The target is an ACB (acyl-CoA-binding) domain-containing protein from Aphanomyces. Its site is a helical surface, with an acidic stretch beside a patch of hydrophobic, aromatic and basic side chains.

Target sequence: MPPLEKDAFEEVVASHLSGWTPATTPSNADKLKLYALFKQGTVGDNKSSRPGVFDVAGRAKWDAWASKKGLTKQAAQEAYVAEIARQKSVYKSKL

The binder is an antibody Fv, numbered sequentially along each chain.

Starting sequences: VH: EVKLVESGGGLVKPGGSLKLSCAASGFTSSAYVSSWVRQTADKRLEWVASINSGGNINYSGSVKGRFTISRDIARNILYLQMSSLRSEDTAMYYCARTRVVSPDEYYWGQGTLVTVSA VL: DVVVTQTPLSLPVSLGDQASISCRSSQSLLNIYDINELEWYLQKPGQSPKLLIYKASNRASGVPDRFSGSGSGTDFTLKISRVEAEDLGVYYCFQSQHFPWTFGGGTKLEIK

Here is the predicted structure of the unmutated complex.
Amino acid sequence: MPPLEKDAFEEVVASHLSGWTPATTPSNADKLKLYALFKQGTVGDNKSSRPGVFDVAGRAKWDAWASKKGLTKQAAQEAYVAEIARQKSVYKSKL
Amino acid sequence: EVKLVESGGGLVKPGGSLKLSCAASGFTSSAYVSSWVRQTADKRLEWVASINSGGNINYSGSVKGRFTISRDIARNILYLQMSSLRSEDTAMYYCARTRVVSPDEYYWGQGTLVTVSA
Amino acid sequence: DVVVTQTPLSLPVSLGDQASISCRSSQSLLNIYDINELEWYLQKPGQSPKLLIYKASNRASGVPDRFSGSGSGTDFTLKISRVEAEDLGVYYCFQSQHFPWTFGGGTKLEIK
């Protein structure tokens, strides 16, 4: 039986923000995927204005989040937990 | 009812040692960051140390090398082993728990007083 | 260490006034998800601090809507739209983006 999704999401976010250090740097696409799933799982659908053309990084984040439109917060949190597990397998951890 | 209760405070001479405990009850989740925070007589607050659910530990610079945070997961107890105590370590010591995403589930105990005096 | 500076240190008010407290950080408090790791606490005498605002602008459960937090990055403000007697005490901001985590020096809200 999987743990409560709220607890799993909290643990995985805490690990990513303060505990897990990948052995190799994740790709920008993989970083954006986590960003998008986090925003969709906490805020929901992106209803903000797209950043200006000179904010290239901000536009990439905005587009990634917008691409998750329609996922429920619960579904996005579950996808986030699965994606962190995938990235830990791909990128490992520094000892 | 969620509850955090600190104990182990007291009067100790400089250079002495003391071990604080924080007993937790009523919690239905394990996904917390557990911390020690102290408050000096001038009412300043200082974060002392924390341990997350995965076991990652951090210390403030003022206590690193002298204090050790630890826990007993089965008994739901957080510890602070304090060594080489100084007068500036005199404070009310609180334990606290919070979640990373939803910190509106932040809980504090009532504190235990540590006095370091010659 | 990230320094968090609160102003004013003492804020005398009349009941019913608006109150405003500033918190300024020496470094940005935005995390990798563009969320500000900044909290506001109220401590009344003889009590533990109580959480008012988390993530710069979200009211904790049970906190009246006269409390609001705003700001991003390095500059943050707590506002009380209409001060009541139960709001008196010492207010602290707290950053948890950079180790070591640090509190502001406190702002005492008191009746003039």

All structures and outcomes here are model-based predictions, and none has been checked by experiment.

At the start, heavy-chain CDR-H1 and CDR-H3 meet the target's acidic Asp7 and Glu10, with CDR-H3 also resting on Phe9, Val13 and Ala14. The light-chain CDR-L1 loop covers target His16, Leu17, Tyr35, Phe38 and Tyr80 and reaches Lys61. Each design is compared with the parent sequence, meaning the best one so far.

Following light-chain Asn31Glu, predicted binding to the target is reduced. Both side chains only graze target Leu17, and neighbouring light-chain Tyr33 gains contact with target Leu34. The contacts do not explain the loss, though an unpaired charge near a hydrophobic surface may be costly. Asn31 stays.

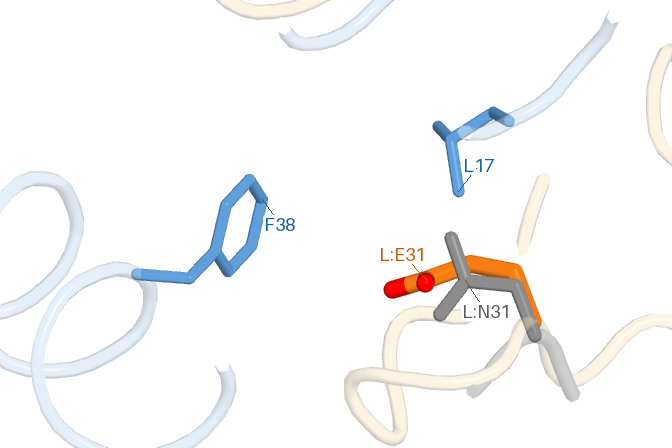
Light-chain Asn31Glu near target Leu17 and Phe38, with the old side chain gray, the new one orange and target residues blue. Dashes in these pictures mark polar contacts in a single prediction; the text counts only contacts that most of the models share.

The predicted affinity of the heavy-chain Glu105Asp variant, set against the parent sequence, comes out ahead. Neither acid touches the target consistently from this CDR-H3 position, and heavy-chain Arg99 even loses its salt bridge to target Glu10. The contacts offer no reason for the gain, which may be indirect. This design becomes the parent sequence.

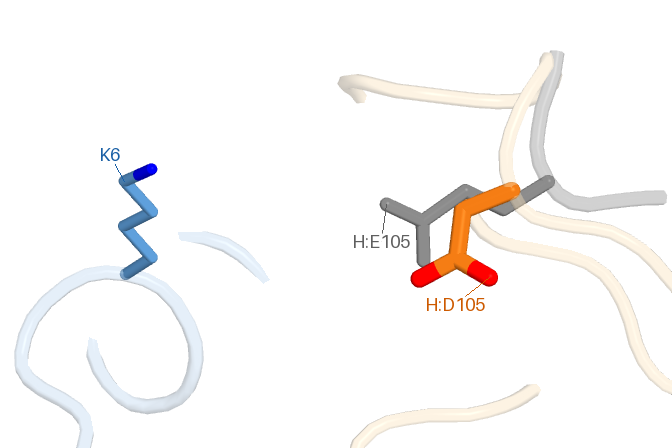
Heavy-chain Glu105Asp, shown with target Lys6.

Against the target, light-chain Asp34Asn makes for a much worse predicted binder. The aspartate hydrogen-bonds to target Tyr35 and forms a salt bridge with target Lys61, whereas asparagine manages only a hydrogen bond to the lysine. The two side chains are nearly the same shape, so the charged carboxylate is probably what matters. Asp34 is retained.

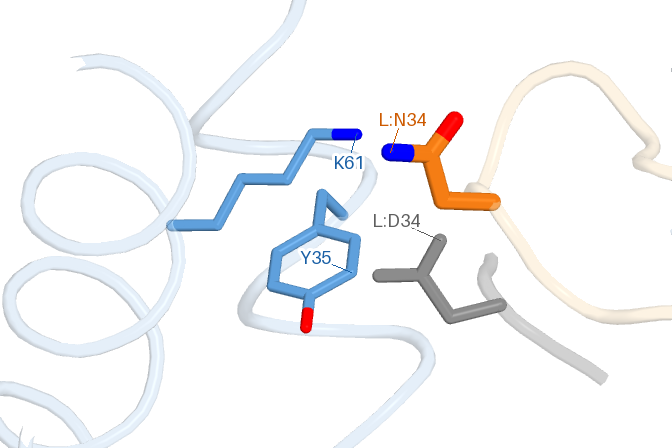
Light-chain Asp34Asn beside target Tyr35 and Lys61.

Following light-chain Asp34Tyr, modelled binding is greatly reduced. The ring lies against target Lys31, Leu32, Tyr35 and Lys61, with a hydrogen bond to Asn28 and a backbone one to Lys61. However, the salt bridge is gone and the pose shifts, taking light-chain Ile32 and Tyr33 off target Leu17 and heavy-chain Ser53 off target Glu11. A broader footprint apparently cannot replace the charge pair, and the mutation is dropped.

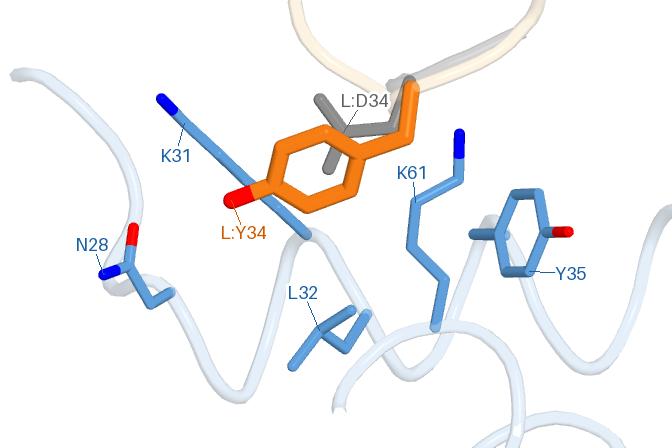
Light-chain Asp34Tyr among target Asn28, Lys31, Leu32, Tyr35 and Lys61, with the old binder overlaid on the new pose.

With heavy-chain Ala31Leu + Val100Glu + Val101Ile and light-chain Ile35Leu, predicted affinity falls far behind that of the parent sequence. The model cannot place this variant reliably. In the parent, heavy-chain Ala31 sits against target Asp7, Glu10 and Glu11, both valines make backbone hydrogen bonds to Glu10, and light-chain Ile35 rests on target Phe38. Adding an acid near Glu10 could be repulsive, but no single mutation can be blamed, and none is kept.

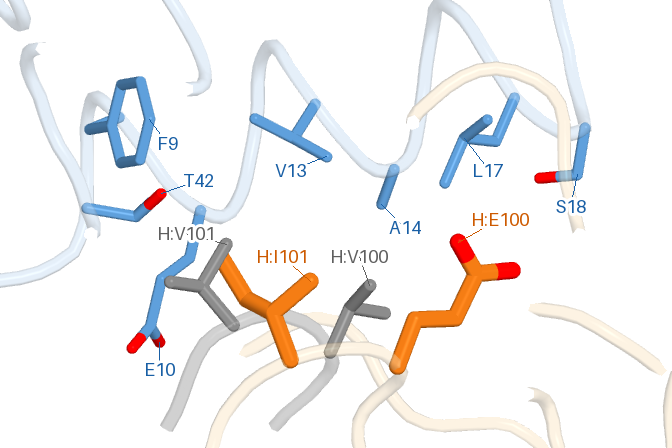
Heavy-chain Val100Glu + Val101Ile near target Phe9, Glu10, Val13 and Ala14.

Heavy-chain Val101Pro alone makes for a far worse binder in the model. No dependable pose emerges. Valine nestles against target Phe9, Glu10 and Val13 while its backbone hydrogen-bonds to Glu10. Proline has no backbone NH to donate and restricts the loop's shape, either of which could undo this arrangement. Val101 stays.

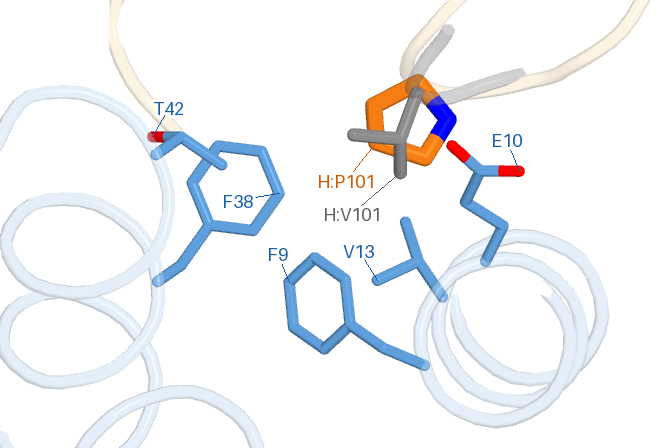
Heavy-chain Val101Pro with target Phe9, Glu10 and Val13.

Following heavy-chain Ser30Asp + Val101Pro and light-chain Tyr33Trp + Phe99Tyr, predicted binding drops sharply. The binder's position is again uncertain. Heavy-chain Ser30 and light-chain Phe99 are marginal contacts in the parent sequence, while light-chain Tyr33 lies among target Leu17, Tyr35, Phe38 and Tyr80 and hydrogen-bonds to His16 and Tyr80. Tryptophan lacks its hydroxyl, but the proline is damaging enough alone, so we learn little about the other mutations. All are discarded.

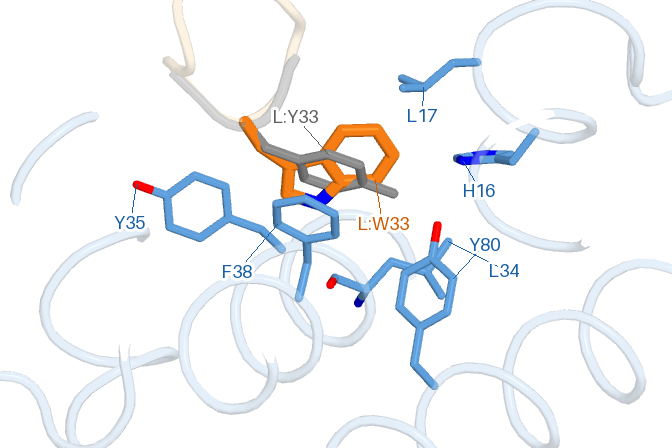
Light-chain Tyr33Trp among target His16, Leu17, Tyr35, Phe38 and Tyr80, with the variant overlaid on the earlier design's pose.

For heavy-chain Thr28Arg + Val100Ala + Ser102Gly with light-chain Asp34Ala, the computed affinity comes out far behind. There is no trustworthy pose to inspect. Heavy-chain Thr28 only skims target Leu4 in the parent sequence, whereas the CDR-H3 mutations trim side chains where the backbone holds target Glu10. Alanine also removes the light-chain charge that pairs with target Lys61, a plausible contributor though not isolated here. The parent sequence stands.

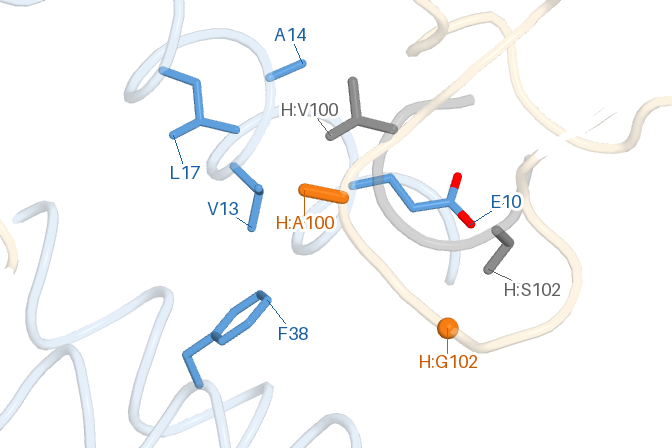
Heavy-chain Val100Ala + Ser102Gly near target Glu10, Val13 and Ala14.

Against the target, light-chain Ile32Glu makes for a better predicted binder. Isoleucine simply leans on target Leu17. Glutamate preserves that contact and adds a hydrogen bond to target His16, which probably explains the gain: its methylene groups can lie along a hydrophobic surface while its tip reaches a polar partner. The mutation joins the parent sequence.

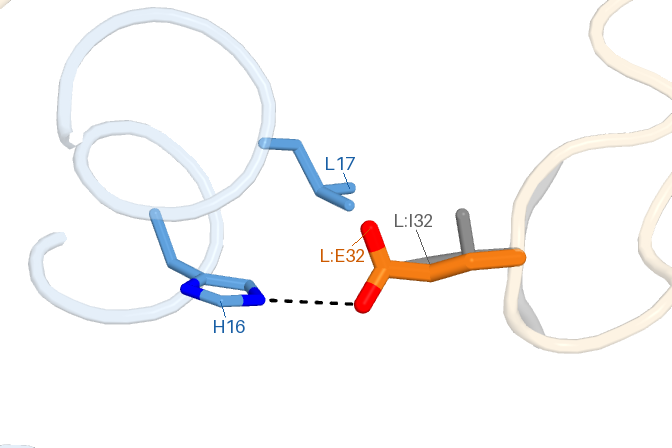
Light-chain Ile32Glu beside target His16 and Leu17.

Following heavy-chain Gly54Ser + Asn58His + Val100Thr + Ser102Gln, predicted binding is enhanced. In CDR-H3, Thr100 and Gln102 preserve the backbone hydrogen bonds to target Glu10, and threonine, shaped much like valine, still touches target Ala14.

More changes in CDR-H2, where Gly54 and Asn58 had no lasting contact. Ser54 now brushes target Glu11 and Ser15, and His58 rests on target Ser18 and hydrogen-bonds to its backbone. Heavy-chain Asn56 gains a hydrogen bond to Ser15 and contact with Ser18, while heavy-chain Asn52 loses its bond to Ser18. This polar network may underlie the gain, but credit belongs to the set, and all four mutations are carried forward.

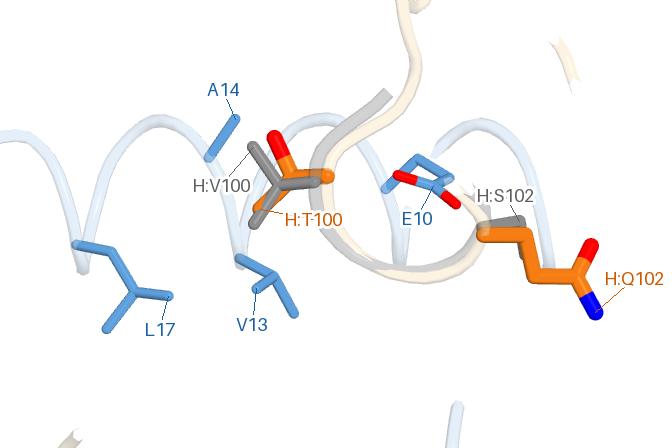
Heavy-chain Val100Thr + Ser102Gln with target Glu10, Val13, Ala14 and Leu17.

The predicted affinity of the heavy-chain Gln102Asn variant comes out about even with the parent sequence. Asparagine makes the same backbone hydrogen bond to target Glu10 as glutamine, and serine before it. A contact made through the backbone may explain why side-chain length matters little here. Gln102 remains.

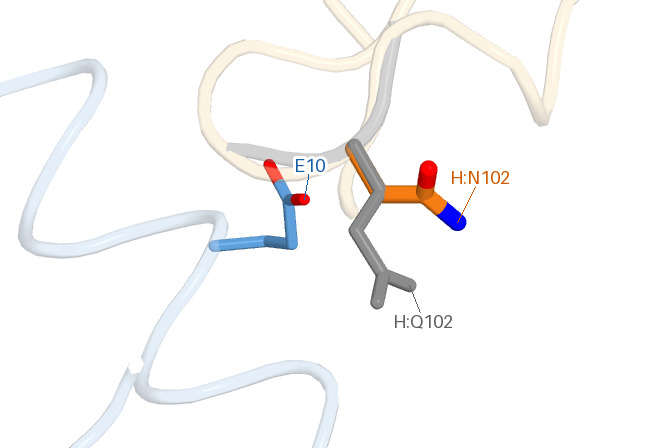
Heavy-chain Gln102Asn next to target Glu10.

Heavy-chain Ala31Tyr + Val33Ile + Val101Ala together with light-chain Tyr33Trp makes for a much worse predicted binder. The model settles on no convincing pose. The heavy-chain mutations add bulk beside target Asp7, enlarge a residue at the fringe of target Ala14, and shrink the side chain resting on target Phe9 and Val13. The light-chain mutation removes the hydroxyl that bonds to target Tyr80. Their effects cannot be separated, and the set is dropped.

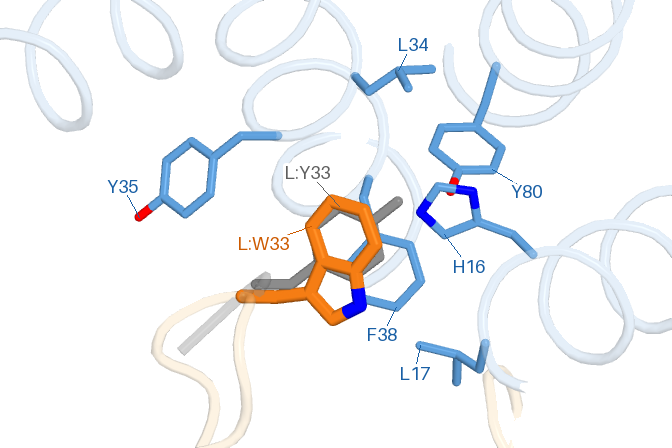
Light-chain Tyr33Trp with target Leu34, Tyr35, Phe38 and Tyr80.

Following light-chain Asp34Ser, computed binding is reduced. Like asparagine, serine hydrogen-bonds to target Lys61 but loses the salt bridge and the bond to target Tyr35. The penalty is milder, albeit against a different parent sequence, and again suggests that a neutral polar group cannot stand in for the carboxylate. Asp34 stays.

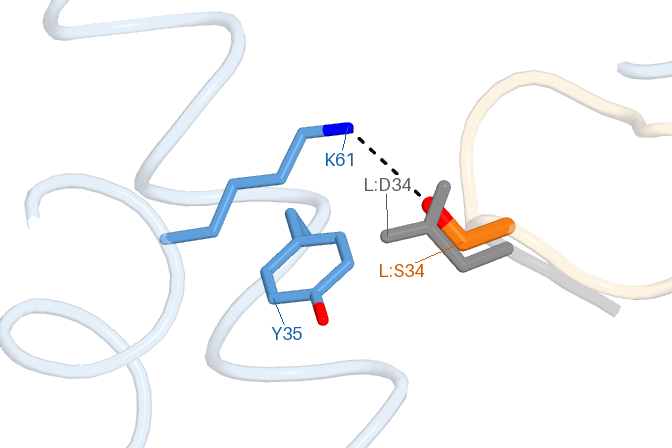
Light-chain Asp34Ser beside target Tyr35 and Lys61.

With heavy-chain Asn52Thr + Ser53Glu and light-chain Ile35Val + Glu37Met, predicted affinity comes out roughly level. On the heavy chain, Thr52 sits more firmly on target Ala14, and Ser54 and His58 gain hydrogen bonds. Glu53 still touches target Glu11, now bonding through backbone, but brings like charges together. On the light chain, Val35 scarcely reaches target Phe38, and Met37 loses a faint contact with target Leu17. Gains and losses may cancel, and the parent sequence is kept.

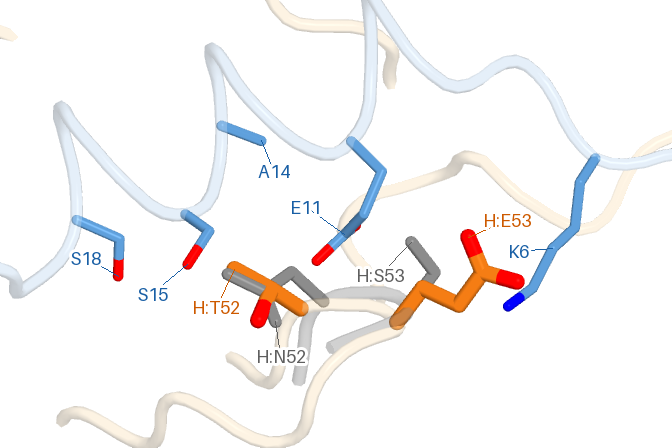
Heavy-chain Asn52Thr + Ser53Glu near target Glu11, Ala14, Ser15 and Ser18.

Against the target, heavy-chain Ala31Leu makes for a far worse binder by prediction. Leucine keeps alanine's contact with target Asp7 and also reaches Glu11, and light-chain Tyr33 regains a hydrogen bond to target His16. However, heavy-chain Ser53 no longer rests on Glu11, and heavy-chain Asn56 lets go of target Ser15 and Ser18. A bulky hydrophobe among these acids seems to unsettle CDR-H2, which is consistent with the earlier combinations containing leucine or tyrosine here. Ala31 is retained.

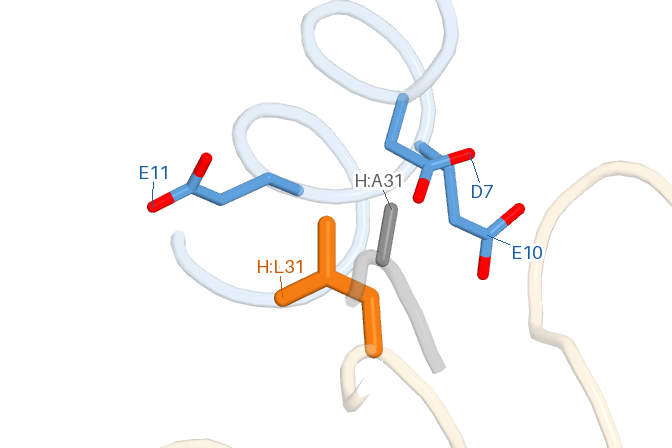
Heavy-chain Ala31Leu with target Asp7, Glu10 and Glu11.

Following light-chain Phe99Tyr, predicted binding is essentially unaltered. Either CDR-L3 ring lies against target Ser18, while heavy-chain His58 trades its packing on that serine for a further hydrogen bond to it. The added hydroxyl finds no target partner and seems merely tolerated, so Phe99 stays.

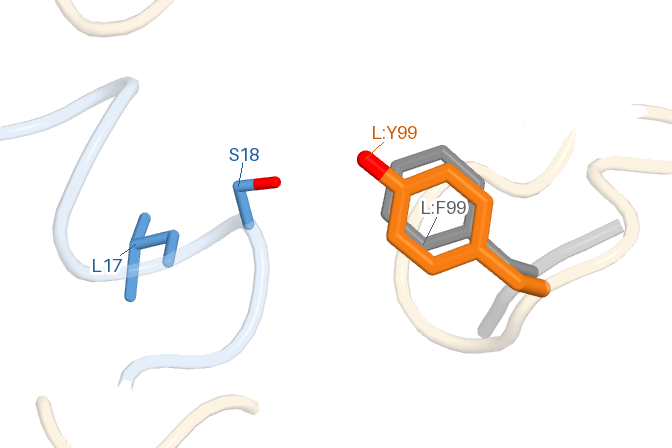
Light-chain Phe99Tyr near target Leu17 and Ser18.

The best design overall carries heavy-chain Gly54Ser + Asn58His + Val100Thr + Ser102Gln + Glu105Asp and light-chain Ile32Glu. It is predicted to bind far better than the starting design, with a confidently modelled interface.

Final sequences: VH: EVKLVESGGGLVKPGGSLKLSCAASGFTSSAYVSSWVRQTADKRLEWVASINSSGNIHYSGSVKGRFTISRDIARNILYLQMSSLRSEDTAMYYCARTRTVQPDDYYWGQGTLVTVSA VL: DVVVTQTPLSLPVSLGDQASISCRSSQSLLNEYDINELEWYLQKPGQSPKLLIYKASNRASGVPDRFSGSGSGTDFTLKISRVEAEDLGVYYCFQSQHFPWTFGGGTKLEIK

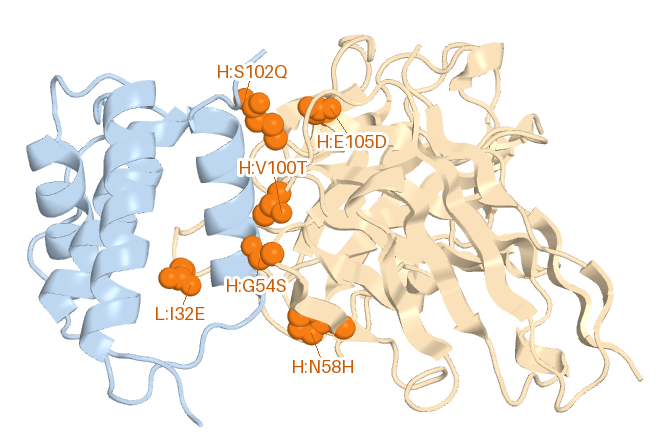
The whole final complex, with the target pale blue, the binder pale orange and side chains that differ from the start as orange spheres.

On the light chain, the predictions favor acids with specific partners: Asp34 for target Lys61 and Tyr35, and Glu32 for target His16. Between them, Tyr33 lies against target Leu34, Tyr35, Phe38 and Tyr80, and Ile35 adds contact with Phe38, although neither was varied alone. Either phenylalanine or tyrosine serves at light-chain position 99.

On the heavy chain, they favor a CDR-H3 backbone that holds target Glu10 through positions 100 to 102, with valine at 101 against target Phe9 and Val13, and Arg99 paired with target Asp7. Position 102 accepts glutamine or asparagine, and aspartate is preferred at 105 for reasons that remain unclear. Position 31 is best kept small, and polar Ser53, Asn56 and His58 suit target Glu11, Ser15 and Ser18.

The predictions argue against neutralizing light-chain Asp34, placing glutamate at light-chain 31, putting proline at heavy-chain 101 or adding bulk at heavy-chain 31. Extra contact at one position is a poor bargain when it displaces the charge pairs and hydrogen bonds already in place.